The target is a carrier domain-containing protein from Actinomycetota.

Target sequence: MTDQDKTLAVITQFLTRADKSTDDVSPTTGLYGDGLELDSLEAAELSAMLEDEFGNDPFSSGDELPQTVGDILAFYEVAAPA

Starting minibinder sequence: PYRFMEEFLRLVRNMPVRIDAGRSEYIEVTVPVKGGRGSIFVFFYRDGTVVFESRDGSRETIRPSDGEYARRARMMLRRLANVLAKVLMNQ

Here is the predicted structure of the unmutated complex.
């Protein structure tokens, strides 16, 4: 199971908990607005779930919040190369 | 009584918070945010229940009866404060 597969699994688990559709999740899917439509609370919840799984998360570690699902995937690809 | 409320208030001390203690069952802490991420309401109940509510309608409840209650509540409060700080810094 790849790191991307693990990361997508966490995102999918989050969406299921939030009663949101998981059908259109792709690297270009926006986290806010017309994408997943996360608000600040939902972003915090996803941040917590990602940290619980991986020990860090892109919401806490960067200067800006991630904007797409792809931004989350890229964070773990760069931040944890080993 | 109101578990973790003081910890949260320390985390958001530099934000425009409002505190409403007019109800006997809970204390409401509001962090108003302009923009699409919306204002956040946190309700601290006397039994330890913490309810998070966004202006856009999402809601999360963490109860003392929940598994890993203390860890989940602290984690959520810390992550929420971090997200709000970044949203407000970009306002």
């Amino acid at each position: 199971m790849t790191d991307q597969d693990k990361t997508l699994a966490v995102i999918t688990q989050f969406l299921t908990r939030a009663d949101k559709s998981t059908d259109d999740v792709s690297p270009t899917t926006g986290l806010y607005g017309d994408g997943l439509e996360l608000d600040s609370l939902e972003a915090a919840e996803l941040s917590a779930m990602l940290e619980d799984e991986f020990g860090n998360d892109p919401f806490s570690s960067g200067d800006e919040l991630p904007q797409t699902v792809g931004d989350i995937l890229a964070f773990y690809e760069v931040a944890a190369p080993a | 009584p109101y578990r973790f409320m003081e910890e949260f208030l320390r985390l958001v001390r530099n934000m425009p918070v409002r505190i409403d203690a007019g109800r006997s069952e809970y204390i409401e802490v509001t962090v108003p945010v302009k923009g699409g991420r919306g204002s956040i309401f946190v309700f601290f109940y006397r039994d330890g229940t913490v309810v998070f509510e966004s202006r856009d309608g999402s809601r999360e409840t963490i109860r003392p009866s929940d598994g890993e209650y203390a860890r989940r509540a602290r984690m959520m409060l810390r992550r929420l404060a971090n997200v709000l700080a970044k949203v407000l810094m970009n306002q």

All structures and outcomes described here are computational predictions, untested by experiment.

The first mutant carries G38Y, in a binder loop, and is a poorer predicted binder than the starting design. G38 has no consistent contact with the target, and with tyrosine the complex cannot be modelled reliably. The loop may need glycine's flexibility or small size, although the contacts do not settle this.

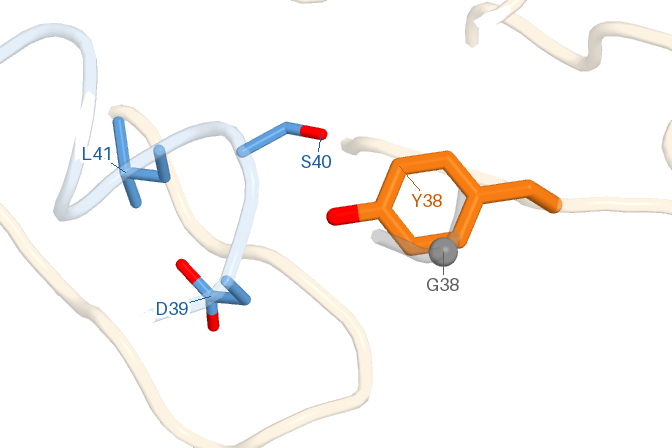
G38Y overlaid on the earlier design's pose, with the old side chain in gray, the new one in orange and target D39, S40 and L41 in blue. In every panel, a dashed line is a polar contact in that particular model; the discussion ignores those that don't recur across predictions.

L80D, in the binder's second helix, gives a far poorer predicted binder. L80 rests against target A44, whereas the aspartate mutant has no dependable placement. The likely cause is the cost of burying a charge against a nonpolar methyl group.

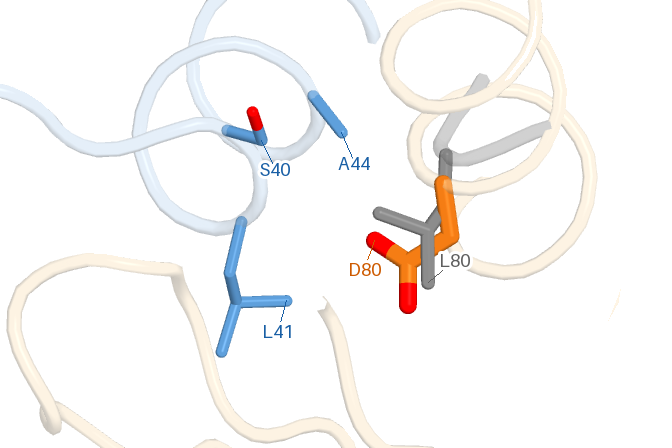
L80D overlaid on the earlier pose, with target S40, L41 and A44.

With R71M, in the same helix, predicted binding is essentially unchanged. Methionine gives up the salt bridge to target D52, while binder M75 and R79 lose their packing against target A48 and A44, respectively. The salt bridge therefore appears dispensable.

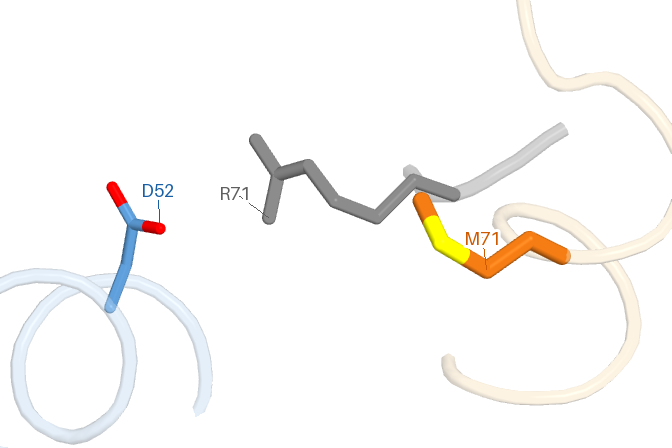
R71M beside target D52.

Further along this helix, R79Y makes a much poorer predicted binder. The arginine lies across target A44, S47, A48 and E51, pairs its charge with E51 and hydrogen-bonds to target S60. The mutant cannot be positioned with confidence, suggesting that a rigid, neutral ring is no substitute for a flexible, positive chain.

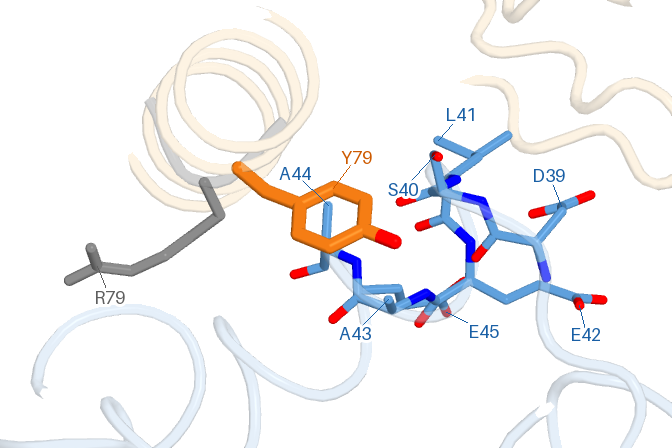
R79Y overlaid on the earlier pose, with target residues D39 through E45.

The R59I mutant, altered in the binder's fifth strand, is a far poorer predicted binder, leaving the starting design as the current lead. R59 makes no persistent target contact and the mutant's placement is uncertain, so the contacts offer no explanation.

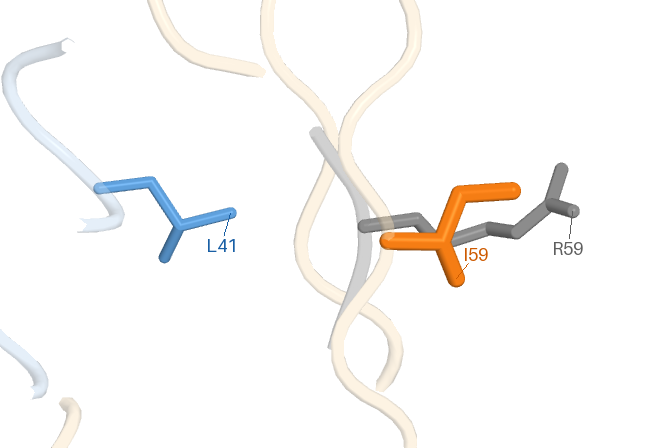
R59I overlaid on the earlier pose, with target L41.

At the neighbouring position, E60L yields a better predicted binder and becomes the current lead. E60 forms a salt bridge with target R17 but also sits near the negative charge of target E45. Leucine forgoes the bridge and lies against E45 instead. Relief of repulsion, together with the new packing, probably outweighs the lost ion pair.

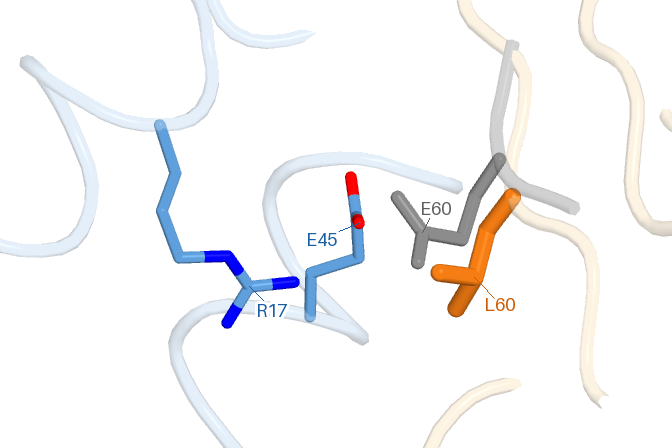
E60L with target R17 and E45.

On this background, the second-helix edit L80I produces a poorer predicted binder. Isoleucine keeps the contact with target A44 and adds target L41, while binder R37 gains a contact with target Y32. These additions do not account for the decline; branching close to the backbone may suit the helix less well than leucine's shape does.

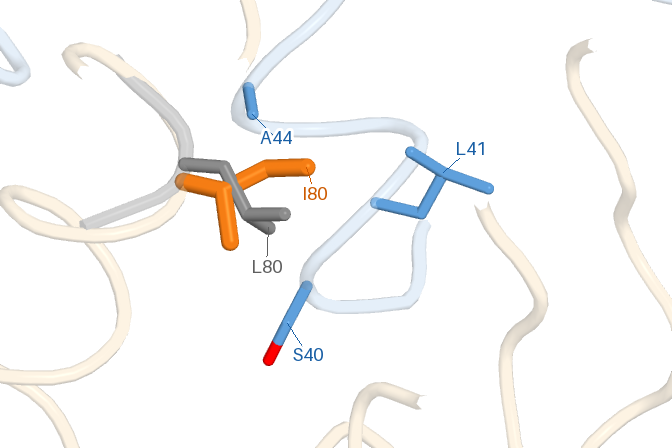
L80I with target S40, L41 and A44.

R79K, one residue earlier, is a better predicted binder and is carried forward with E60L. In the lead it replaces, arginine contacts target A44, S47 and A48, forms salt bridges with E51 and D57, and hydrogen-bonds to S60. Lysine preserves all of these and also lies against target E51. Its slimmer end may fit this acidic site more closely.

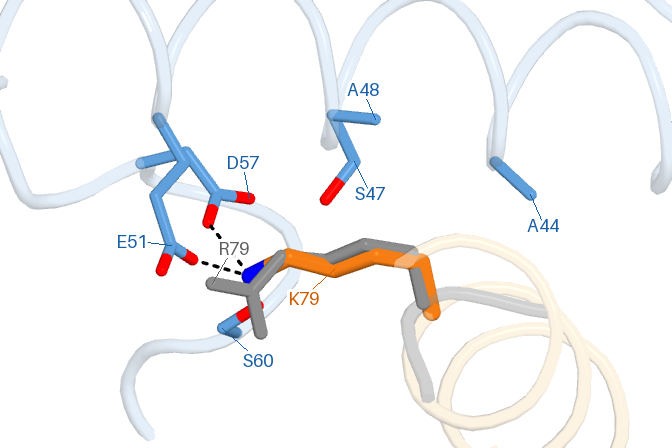
R79K among target A44, S47, A48, E51, D57 and S60.

Repeated on the current lead, R71M is neither a better nor a poorer predicted binder. The salt bridge to target D52 again disappears, this time along with a hydrogen bond from binder S58 to target E42. The bridge thus seems to contribute little in either background, and R71 is retained.

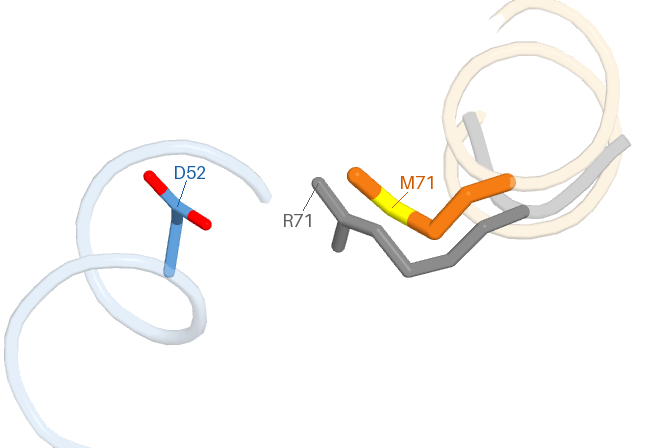
R71M and target D52.

M75H, also in the second helix, leaves predicted binding about level and is not adopted. Methionine touches target A48 and D52; histidine touches target A48 and E51 and hydrogen-bonds to the latter. The new bond may only repay the cost of removing water from the polar groups.

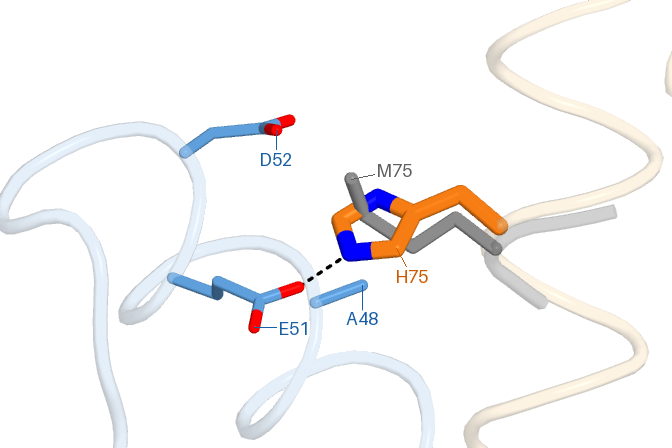
M75H with target A48, E51 and D52.

In the fifth strand, R59V gives a predicted binder comparable to the current lead. Both side chains only graze target L41, and a new contact between binder M75 and target E51 brings no evident benefit. Since valine is also branched and nonpolar, those properties alone cannot explain the R59I result in the starting design.

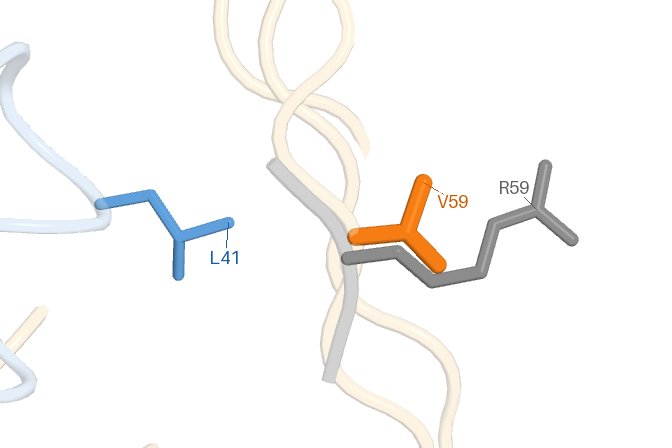
R59V near target L41.

Near the binder's C-terminus, M89R makes a better predicted binder and joins E60L and R79K in the current lead. Methionine scarcely reaches target D63, whereas arginine donates a hydrogen bond to its backbone. Binder M75 also gains contact with target E51, though that accompanies R59V without benefit. The likelier contributors are the hydrogen bond and a positive charge beside the acidic target loop containing D63 and E64.

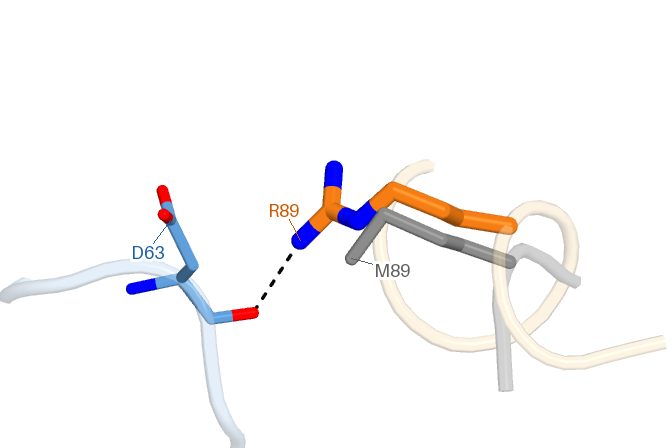
M89R beside target D63.

L80K, in the second helix, is a far poorer predicted binder. Lysine retains the contact with target A44, reaches target L41 and hydrogen-bonds to target S40. Other contacts shift: binder R78 gains a salt bridge to target E51, for example, while binder I40, S58 and M75 lose interactions with target L41, D39 and E51, respectively. Taken with L80D, this suggests that the site tolerates neither charge.

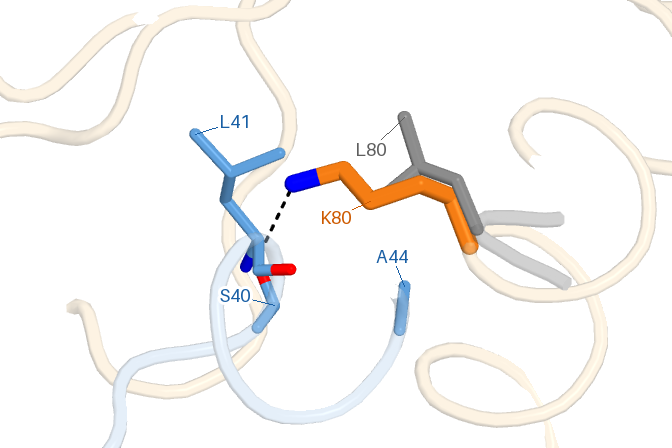
L80K with target S40, L41 and A44.

Predicted binding holds steady with I40Y, in the third strand, and the edit is not kept. Isoleucine sits against target S40 and L41; tyrosine maintains both contacts, extends to target D39 and hydrogen-bonds to the S40 backbone. There appears to be room for a ring here, but no advantage in it.

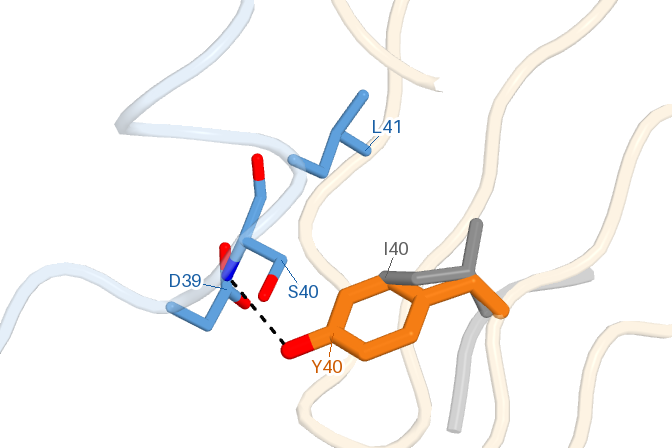
I40Y with target D39, S40 and L41.

A much poorer predicted binder results from L84D, in the second helix. Leucine only brushes target S40, while aspartate hydrogen-bonds to it, and binder V83 loses contact with target L65. One hydrogen bond probably cannot compensate for a charge where leucine may support the binder's own hydrophobic packing.

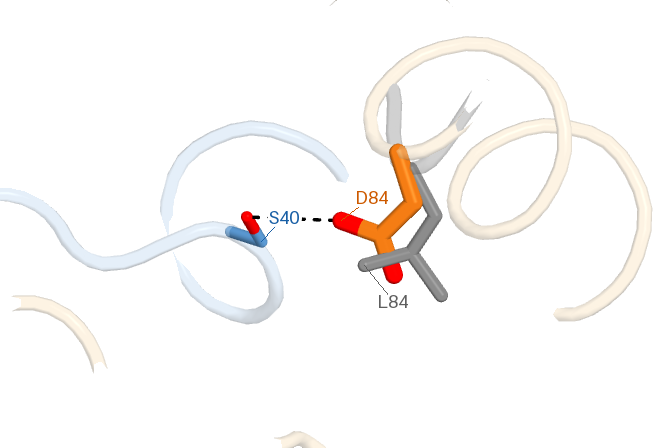
L84D beside target S40.

S54F, in the fourth strand, gives a poorer predicted binder. Serine's hydrogen bond to target D39 is exchanged for phenylalanine contacts with target L41 and E42, and binder S58 also loses its bond to D39. New contacts form elsewhere, and binder D56 no longer sits near the like charge of target D39, but these changes apparently fail to replace the two hydrogen bonds.

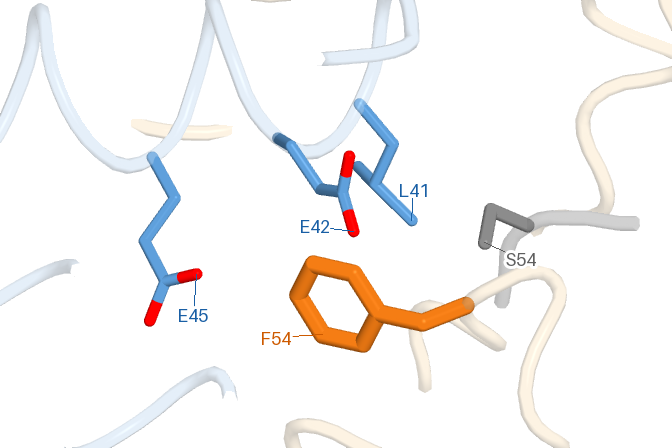
S54F with target L41, E42 and E45, the old binder overlaid on the new pose.

At the same position, S54K is a poorer predicted binder than the current lead. Lysine lies against target L41 and forms a salt bridge with target E45, and binder R55 gains a backbone hydrogen bond to target D39. Once more, binder positions 54 and 58 both lose their bonds to D39, suggesting that a small hydroxyl side chain suits this site better than a large one.

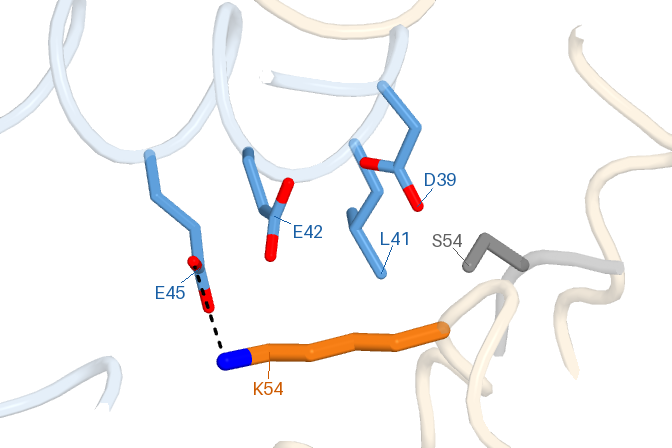
S54K with target D39, L41, E42 and E45.

R59T, in the fifth strand, makes no appreciable difference to predicted binding and is not carried forward. Threonine, like arginine, has only marginal contact with target L41, consistent with a peripheral position.

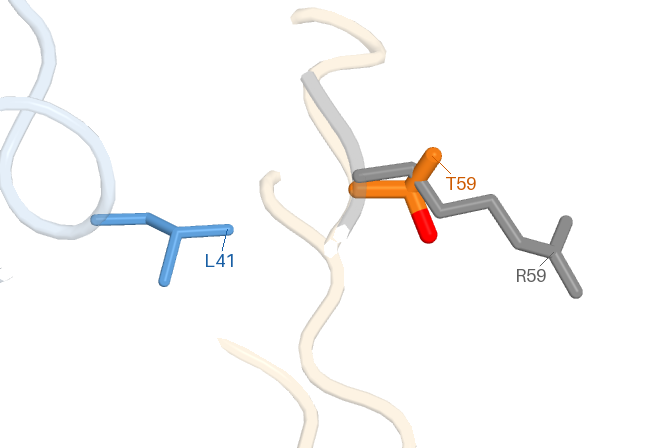
R59T near target L41.

The best design overall combines E60L, R79K and M89R. It is a far better predicted binder than the starting design, and its interface is modelled with confidence.

Final sequence: PYRFMEEFLRLVRNMPVRIDAGRSEYIEVTVPVKGGRGSIFVFFYRDGTVVFESRDGSRLTIRPSDGEYARRARMMLRKLANVLAKVLRNQ

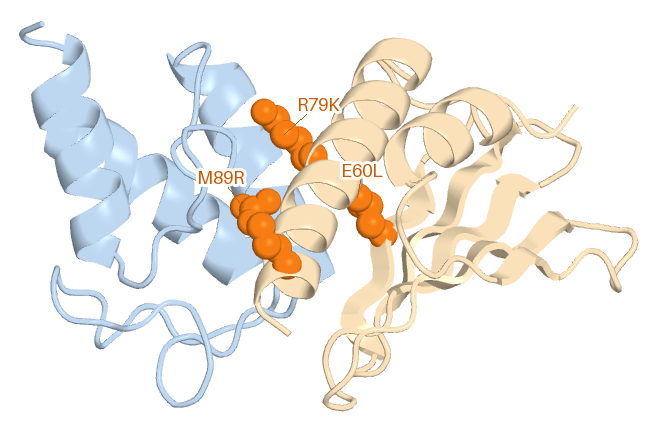
The final complex, with the target in pale blue, the binder in pale orange and the side chains from E60L, R79K and M89R as orange spheres.

The predictions favor a binder that covers the target helix around S40, L41 and A44 with nonpolar side chains, supplied here by binder I40, F52, M76, L80 and V83. Leucine is preferred at binder position 80 over isoleucine and especially over either charge, and aspartate is best avoided at position 84. Position 40 accepts isoleucine or tyrosine.

Around this patch, the predictions favor complementing the target's acidic surface: lysine at binder position 79, rather than an aromatic ring, for target E51 and D57; arginine at 89 for the backbone of target D63; leucine rather than glutamate at 60, beside target E45; and serine at 54, which joins binder S58 in bonding to target D39. Binder positions 71 and 75 tolerate the substitutions tried, and position 59 accepts valine or threonine in later leads, although isoleucine fares badly in the starting design. Glycine is preferred to tyrosine at binder position 38. Added contacts alone are a poor guide to predicted binding, particularly when they come with a buried charge or displace existing hydrogen bonds.